User: A proline in a loop stands out at this binding site. It belongs to a flavin reductase like domain-containing protein from Thermogemmatispora, and a 74-residue binder is docked against it.
Target sequence: MSIDREFFRHVLGQFATGVTVVTTRGSAGLVGLTVNAFCSVSLDPPLVLVCIDLKSRTLQAIRESQIFAVNILSEEQEELARCFALPSEERYRYFCHAPYHPGVTGAPLLEGTLGFVEARLVADYPGGDHAILLGEVVALGTADQPSSDSANAANEHQVAGMGTLQDGNREAGQPGGKQPLAYYRGRYRHLAHDYARPSLSSLSAPGDVI
Starting binder sequence: SDSYFLKLFGFENFDPDSPEQREIIAELVEKAQDSGYDLTEEELIEAIERAADGDDDDAEDLFELLFSIMINFV

Modelled complex:
Amino acid sequence: MSIDREFFRHVLGQFATGVTVVTTRGSAGLVGLTVNAFCSVSLDPPLVLVCIDLKSRTLQAIRESQIFAVNILSEEQEELARCFALPSEERYRYFCHAPYHPGVTGAPLLEGTLGFVEARLVADYPGGDHAILLGEVVALGTADQPSSDSANAANEHQVAGMGTLQDGNREAGQPGGKQPLAYYRGRYRHLAHDYARPSLSSLSAPGDVI
Amino acid sequence: SDSYFLKLFGFENFDPDSPEQREIIAELVEKAQDSGYDLTEEELIEAIERAADGDDDDAEDLFELLFSIMINFV
């Protein structure tokens, strides 16, 4: 008896994920692929992994370049997620018309994301019909705290103001910043806004703040 | 809609003689067959042509199916 593929996807679809676009630069140009099979692996050394279909052009490009970036998408980027998921001329020839800038690895970093990691490929394991790519993180950032010199997370204290200026929405810690693009039960999802919690002072009798 | 899916797949100005577009067709069909669906390149091309001619619910259903199986989600 074998595991039914549709039921396998159904069961795994109960595990809500973010959505990423994995990018690299090969000899034929920029390459990107929409991926949700991404996780952190280790803090020391800083490791992540992605799982990529063996038939993917993106896998071949990463094996050539030995580097990749993971671009963590916001809810505003659902159309980019859809474009990088399909075999199309828009994706293969025009990079989905995605705005980007090069990272320290040379991988394209997509504009408007929640954050990114750039990784050097350190292992490439067989995973059935996918490859498991283990990457050592060499640079990372978020919209609120981008890396100040593209070095590493050791410069976090210098980037807080830049993230606020670039994002334009608010200071760190305020609600209503960019929300993630999610994938749950086979569909792209947008998170509901959290309810504001009443403070203890707001629950007290009139005139009593303690 | 059929127009949205043609744009999404890059088939708004489909040319069955374009080597690049034929390679994309082959990629889609291979992935469908790997997922257990009985789809041929001819059937997909006919669906693209029907969608280009206007409202066709069967073509739209095929494109929704193809999109769902093309996502590299585990």
How does the starting design hold that proline?

Reply: All poses and outcomes discussed here are computer predictions, not measurements. In the starting model, the proline is target P87, and binder helix 2 lies against it through I24, E27 and L28, with M70 from helix 4 touching it too. Around that center, binder E23 and E27 form salt bridges with target R57, E30 and D34 pair with target K55, and K31 pairs with target D53. On another side, binder F9, L8 and F67 cover target L86, while the C-terminal loop reaches target L33, C51 and D53 through N72.

User: Take the mutant S68D/I69V/N72D, at the end of helix 4 and in the loop after it. How does it compare with the starting design?

Reply: It is predicted to boost binding, so it becomes the baseline. The contacts don't readily explain why. S68 only grazes target R9, and D68 only grazes target G186. V69 has no steady contact. N72 packs on target L33 and its side chain hydrogen-bonds to the backbone of C51 and D53, whereas D72 sits near the like charge of D53. Elsewhere, binder Y4 gains a hydrogen bond to target R82. The three replacements arrive together, so none can be credited alone.

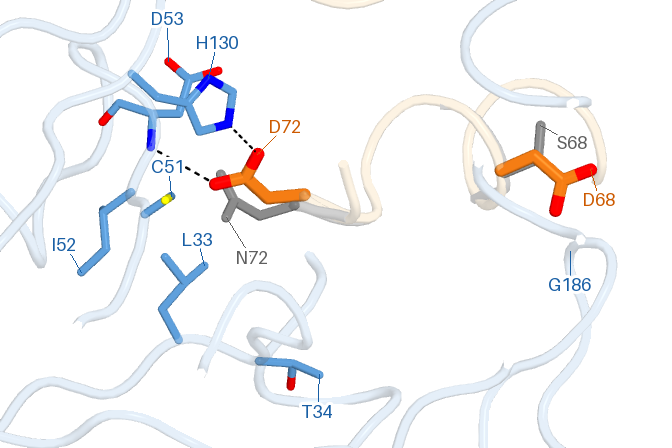
S68D and N72D near target L33, T34, C51, I52, D53, H130 and G186, with the old side chains gray, the new ones orange and the target's residues blue. The close-ups each come from a single predicted structure, whose polar contacts are dashed; the text goes by what most predictions agree on, which may be fewer bonds.

User: What about E27K/L28G/F73L, two replacements in helix 2 and one in the C-terminal loop?

Reply: This mutant is predicted to diminish binding greatly, and the baseline stays. The model no longer settles on a dependable pose, so there are no new contacts to read. In the starting design, E27 pairs with target R57 and touches P87 and Y92, L28 packs on P87, and F73 merely brushes N36. A likely factor is charge: lysine at 27 would put a positive group where a negative one had faced R57. Glycine at 28 also has no side chain to cover P87.

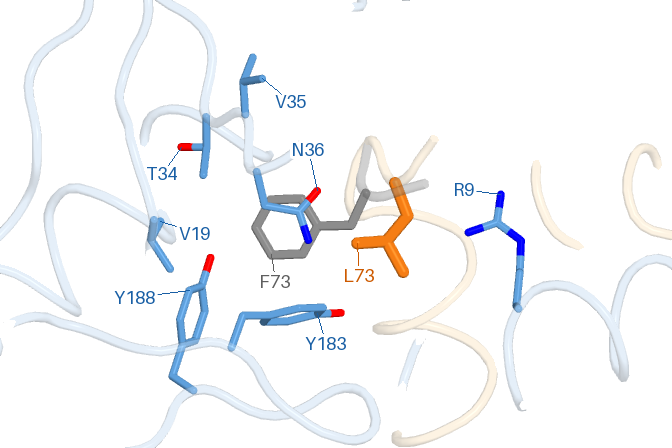
F73L near target R9, V19, T34, V35, N36, Y183 and Y188.

User: Position 73 comes up again in D2T/F9A/F73R. Does arginine there, with the changes near the N-terminus, alter the prediction?

Reply: Yes, the mutant is predicted to boost binding and is the new baseline. Residue 2 touches nothing steadily before or after. F9 packs on target L86, while A9 only skims L86 and S88, so some greasy contact is given up. R73 gains much more: its backbone hydrogen-bonds to target R9, its side chain hydrogen-bonds to R9's backbone, and it packs on R9 and Y183, despite the like charge of R9. Those added contacts may outweigh the loss at L86, though the replacements were not separated.

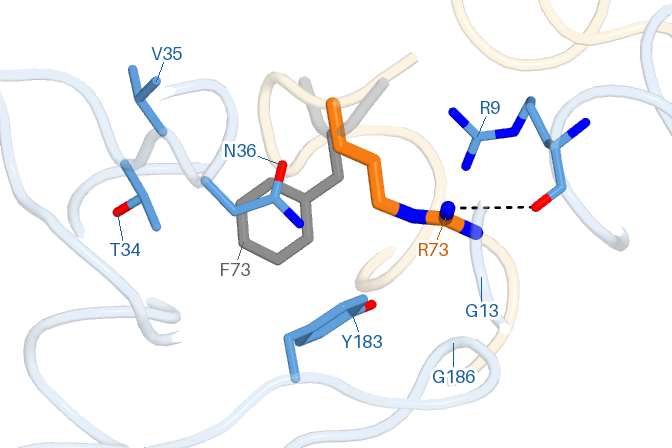
F73R near target R9, G13, T34, V35, N36, Y183 and G186.

User: Suppose D68S/V69I/D72N puts the starting residues back at those three positions, keeping the rest of the baseline.

Reply: Binding is predicted to diminish, so the baseline is kept. In the current pose, D68 forms a salt bridge with target R9 and a hydrogen bond to Y183; S68 keeps only a backbone hydrogen bond to Y183 and packing on G186. Position 69 grazes R9 either way. N72 retains most of what D72 does, including the backbone pairing with T34, but drops the hydrogen bond to H130. Losing the negative charge opposite R9 is a plausible reason. The result also supports the aspartate-containing set as a whole.

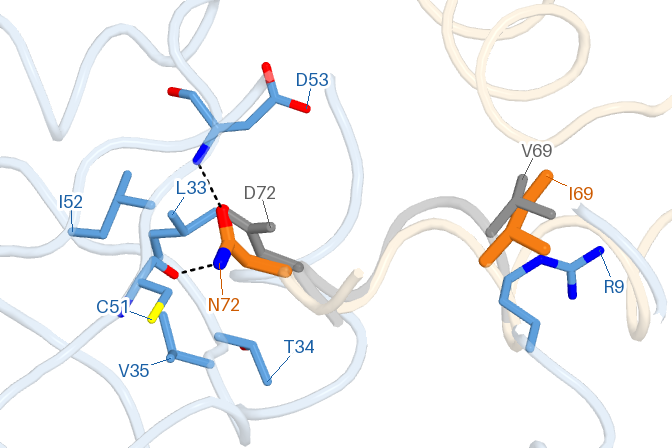
V69I and D72N near target R9, L33, T34, V35, C51, I52 and D53.

User: Next is D34W/Y37R/R73W, which brings in two tryptophans. What happens?

Reply: A large loss: the mutant is predicted to diminish binding strongly, and the baseline stands. D34 has a salt bridge with target K55; W34 lacks it, though it packs on R5 and hydrogen-bonds to D129. Y37 packs on target E6, which R37 barely reaches. W73 lies over R9, L12, G13 and N36 but has none of R73's hydrogen bonds to R9. An uncharged tryptophan cannot replace the charge pairing with K55, which may be part of the cost.

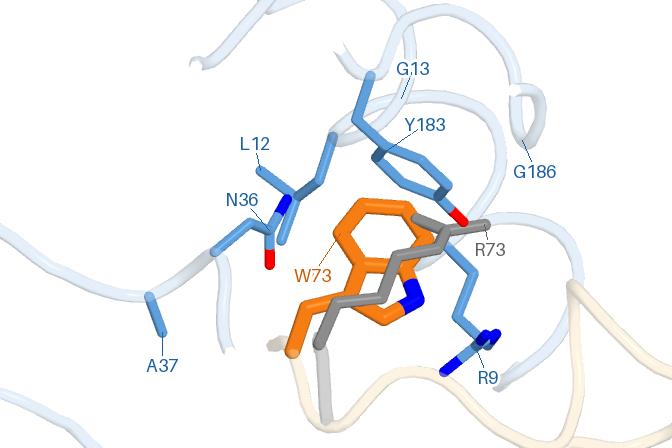
R73W near target R9, L12, G13, N36, A37, Y183 and G186.

User: And Y4L/L8M/F67S, around target R82?

Reply: This one is predicted to diminish binding, leaving the baseline unchanged. Y4 packs on target E79 and R82, but L4 keeps only E79. M8 does at least as well as L8, holding R82 and the backbone hydrogen bond to S88 while adding E79. F67 packs on R82 and L86; S67 hydrogen-bonds to R82 but no longer reaches L86. Swapping a large aromatic for a small polar residue probably weakens the nonpolar contact here, though Y4L may contribute as well.

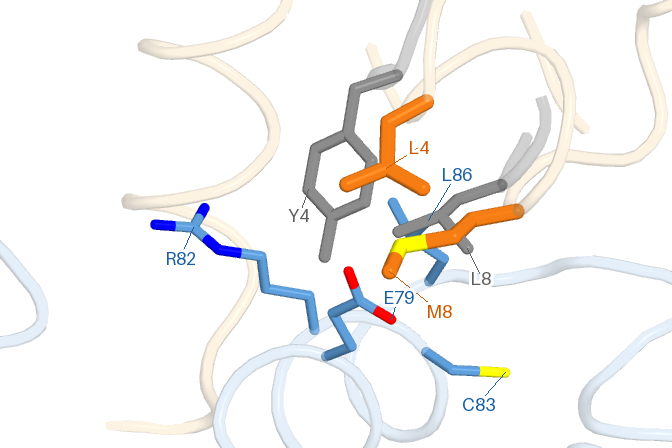
Y4L and L8M near target E79, R82, C83 and L86.

User: Would a charge at position 4 do better, as in Y4E/S35N?

Reply: No, binding is predicted to diminish, and the baseline remains. E4 forms a salt bridge with target R82, but it also sits near E79, another negative charge, and that repulsion may offset the gain. N35 adds a hydrogen bond to target R9 while keeping S35's packing there. Elsewhere, K31 loses its salt bridge with target D53 and Y37 its packing on E6. The model doesn't show which replacement matters more.

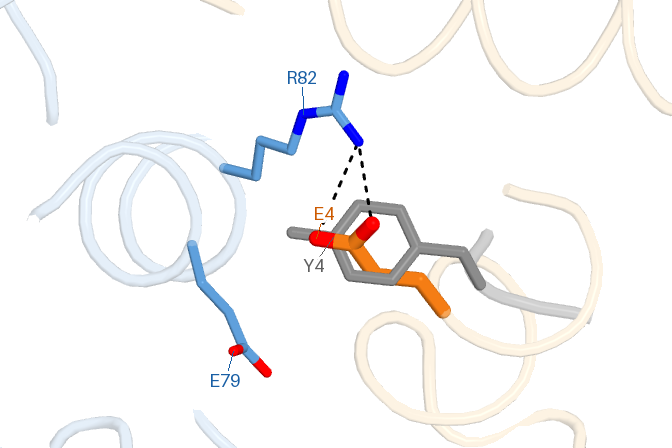
Y4E near target E79 and R82.

User: What does A9V/E27D/G36S do, with small changes at three contact positions?

Reply: It is predicted to diminish binding, so it isn't carried forward. V9 packs on target L86, where A9 only skims it, and S36 packs on E6, where G36 has a light touch. D27, however, barely meets P87, which E27 packs on, and L28 loses P87 as well. Aspartate's shorter side chain is a reasonable explanation for the weaker hold on the proline, but the other two replacements can't be cleared.

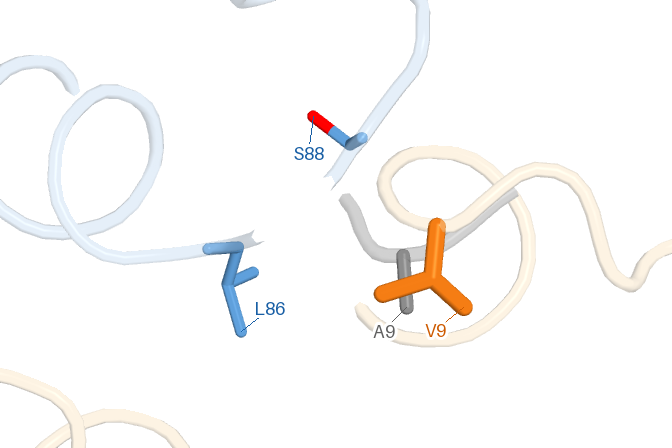
A9V near target L86 and S88.

User: Now two replacements right at the proline: I24S/L28M.

Reply: Here the mutant is predicted to boost binding, and it becomes the baseline. I24 packs on target P87; S24 still does, and its side chain adds a hydrogen bond to the proline's backbone. M28 packs on P87 just as L28 does. The new polar contact may help, but the pair was tested together. Nearby, binder L8 gains target E79, while Y4 loses it and binder E64 gives up a salt bridge with R82.

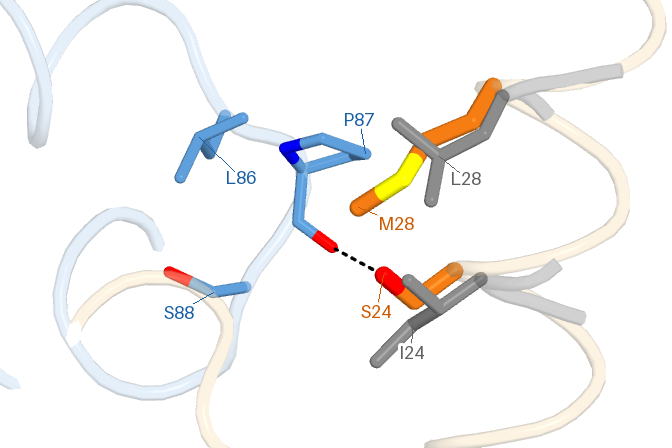
I24S and L28M near target L86, P87 and S88.

User: How does Y4N/M28I/I71Y fare against that baseline?

Reply: Binding is predicted to diminish greatly, and the baseline holds. N4 loses the packing on target R82 and only grazes E79. I28 still packs on P87. Y71 touches more than I71 does, adding V35 and N36 to T34 and Y183. Yet its neighbors suffer: D72 loses its backbone pairing with T34, and V74 its packing on F8. The bulk of tyrosine may disturb the loop, although Y4N could also be to blame.

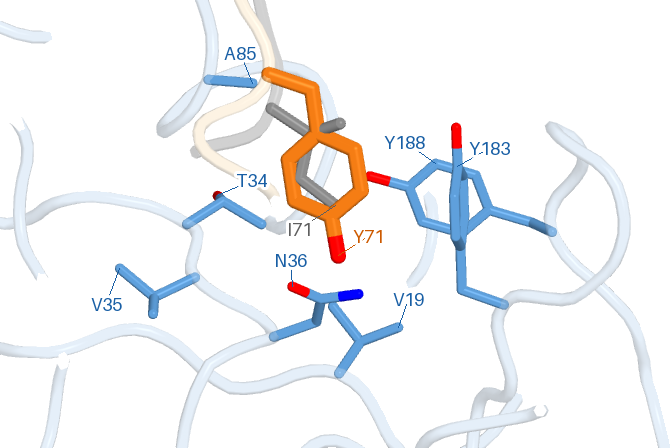
I71Y near target V19, T34, V35, N36, A85, Y183 and Y188.

User: S35N returns in S35N/A52L, this time with a replacement in helix 3. What is the verdict?

Reply: The mutant is predicted to diminish binding, and the baseline stays. The edited positions hardly explain it: S35 and N35 both make only light contact with target E6 and R9, and residue 52 has no steady target contact as alanine or leucine. The visible losses lie elsewhere, in K31's salt bridge with target D53 and E27's hydrogen bond to Y92.

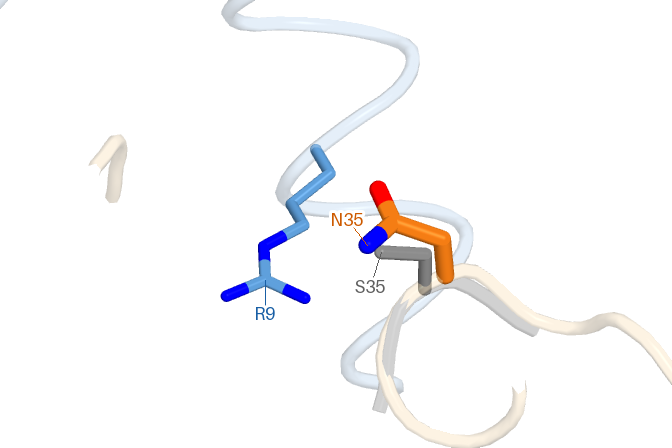
S35N near target R9, with the old binder laid onto the new pose.

User: What if S35N is combined with A59I and R73H?

Reply: That mutant, S35N/A59I/R73H, is predicted to diminish binding, so the baseline is unchanged. N35 packs on target R9, a little more than S35 manages, and residue 59 touches nothing steadily in either form. At 73 the change is bigger: R73's hydrogen bonds to R9 and packing on Y183 vanish, leaving H73 against N36. The smaller histidine may simply not replace arginine's contacts, but S35N is also present.

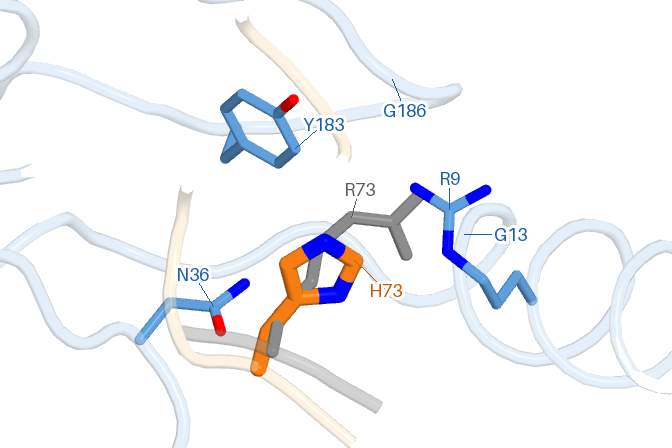
R73H near target R9, G13, N36, Y183 and G186.

User: Consider F5A/Y37F/D72G, which removes side-chain bulk at 5 and 72.

Reply: A large drop is predicted: the mutant diminishes binding in the model, and the baseline remains. F5 only brushes target L86, and A5 touches nothing. F37 packs on E6 as Y37 does. D72 packs on L33 and D53, pairs with T34 through the backbone, and hydrogen-bonds to D53's backbone and to H130; G72 merely grazes H130. Glycine has no side chain to make such contacts, so D72G is the likeliest source of the loss, though not an isolated one.

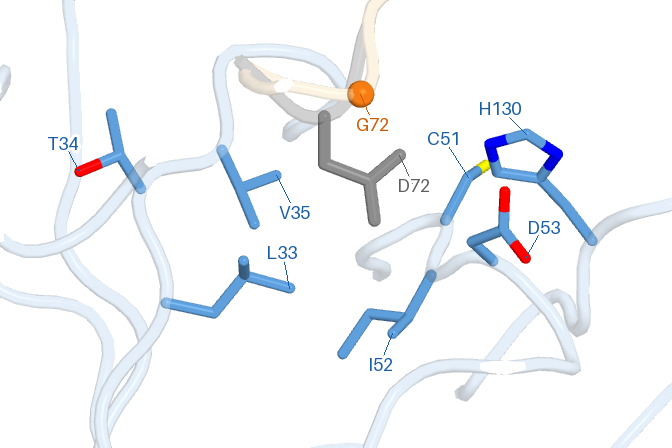
D72G near target L33, T34, V35, C51, I52, D53 and H130.

User: And M28L/D34E/R73L?

Reply: Again binding is predicted to diminish greatly, with no change of baseline. L28 packs on target P87 like M28. E34 keeps the salt bridge with K55 and the backbone hydrogen bond to R5, but comes close to D53, a like charge. L73 loses every contact with R9 and only skims N36 and H130. Nonpolar leucine cannot make the side-chain hydrogen bond that arginine does, which probably contributes.

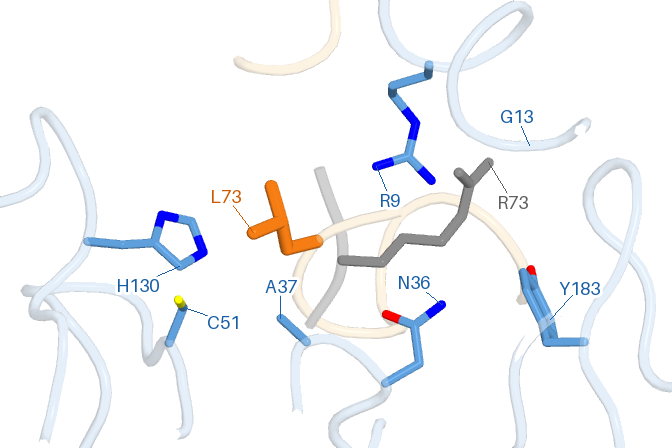
R73L near target R9, G13, N36, A37, C51, H130 and Y183.

User: What follows from A9R/S24I/D68E, which lengthens the side chain at each position?

Reply: Binding is predicted to diminish greatly, so the baseline stays. Binder R9 only grazes target E90. I24 touches more of the target, namely P87, S88, E89 and Y92, but lacks S24's hydrogen bond to the P87 backbone. E68 moves its salt bridge from target R9 to R82 and gains contacts with R187 and Y188. Glutamate's extra length may carry the charge away from R9. Even so, the contacts don't fully account for so large a loss.

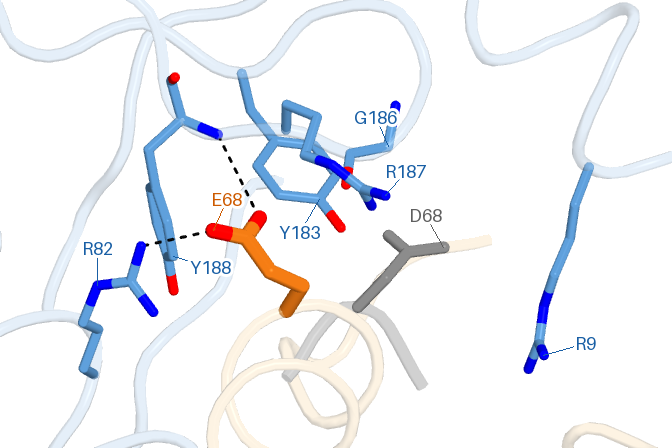
D68E near target R9, R82, Y183, G186, R187 and Y188.

User: Finally, how about A9P/E30L?

Reply: It is predicted to diminish binding by a wide margin, and the baseline is retained. P9 packs on target C83, while binder Y4 and L8 both lose R82. E30 packs on target K55 and forms a salt bridge with it; L30 makes no steady contact. Replacing a charged residue with a nonpolar one removes that pairing, a plausible part of the cost, but A9P may matter too.

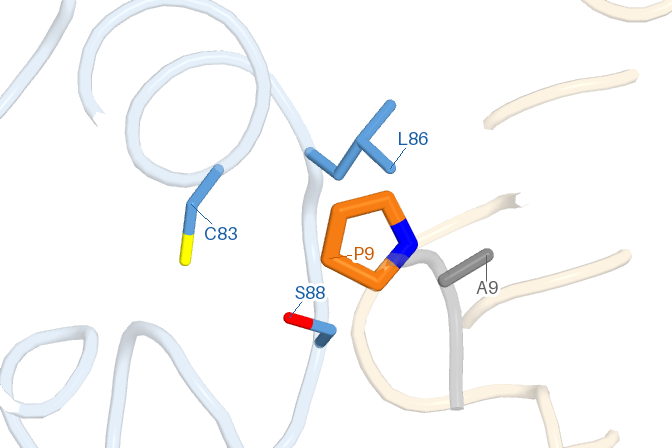
A9P near target C83, L86 and S88.

User: So which design comes out best, and what does this target want from a binder?

Reply: The best is the I24S/L28M mutant, which also carries S68D, I69V, N72D, D2T, F9A and F73R. It is predicted to bind far better than the starting design.
Final binder sequence: STSYFLKLAGFENFDPDSPEQRESIAEMVEKAQDSGYDLTEEELIEAIERAADGDDDDAEDLFELLFDVMIDRV

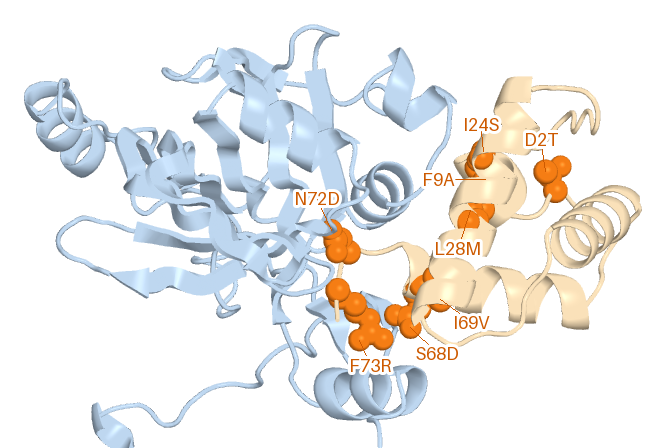
The whole final complex, with the target pale blue, the binder pale orange and the side chains that differ from the start as orange spheres.

User: And the lessons, position by position?

Reply: Every mutant combined replacements, so these are leanings in the predictions, not proven rules. Around target P87, they favor serine at 24, a nonpolar side chain at 28, where leucine, methionine and isoleucine all pack, and glutamate at 27. Facing target K55, they favor acids at 30 and 34, with aspartate at 34 staying clear of target D53. Lysine at 31 suits D53 itself.

Near target R9, aspartate at 68 looks better placed than serine or glutamate. Arginine at 73 appears in the best design, while tryptophan, histidine and leucine there all lose its hydrogen bonds to R9. Aspartate at 72 ties the loop to target T34, D53 and H130; asparagine keeps much of that, glycine almost none.

Over target R82, aromatics at 4 and 67 are favored, and alanine at 9 sits in the best design, though its own effect is unclear. What to avoid is losing the acids that face K55, placing a negative charge beside target E79 or D53, and stripping side chains from the loop. Extra contacts alone are no guarantee: tyrosine at 71 and isoleucine at 24 both touch more of the target, in mutants predicted to bind much worse.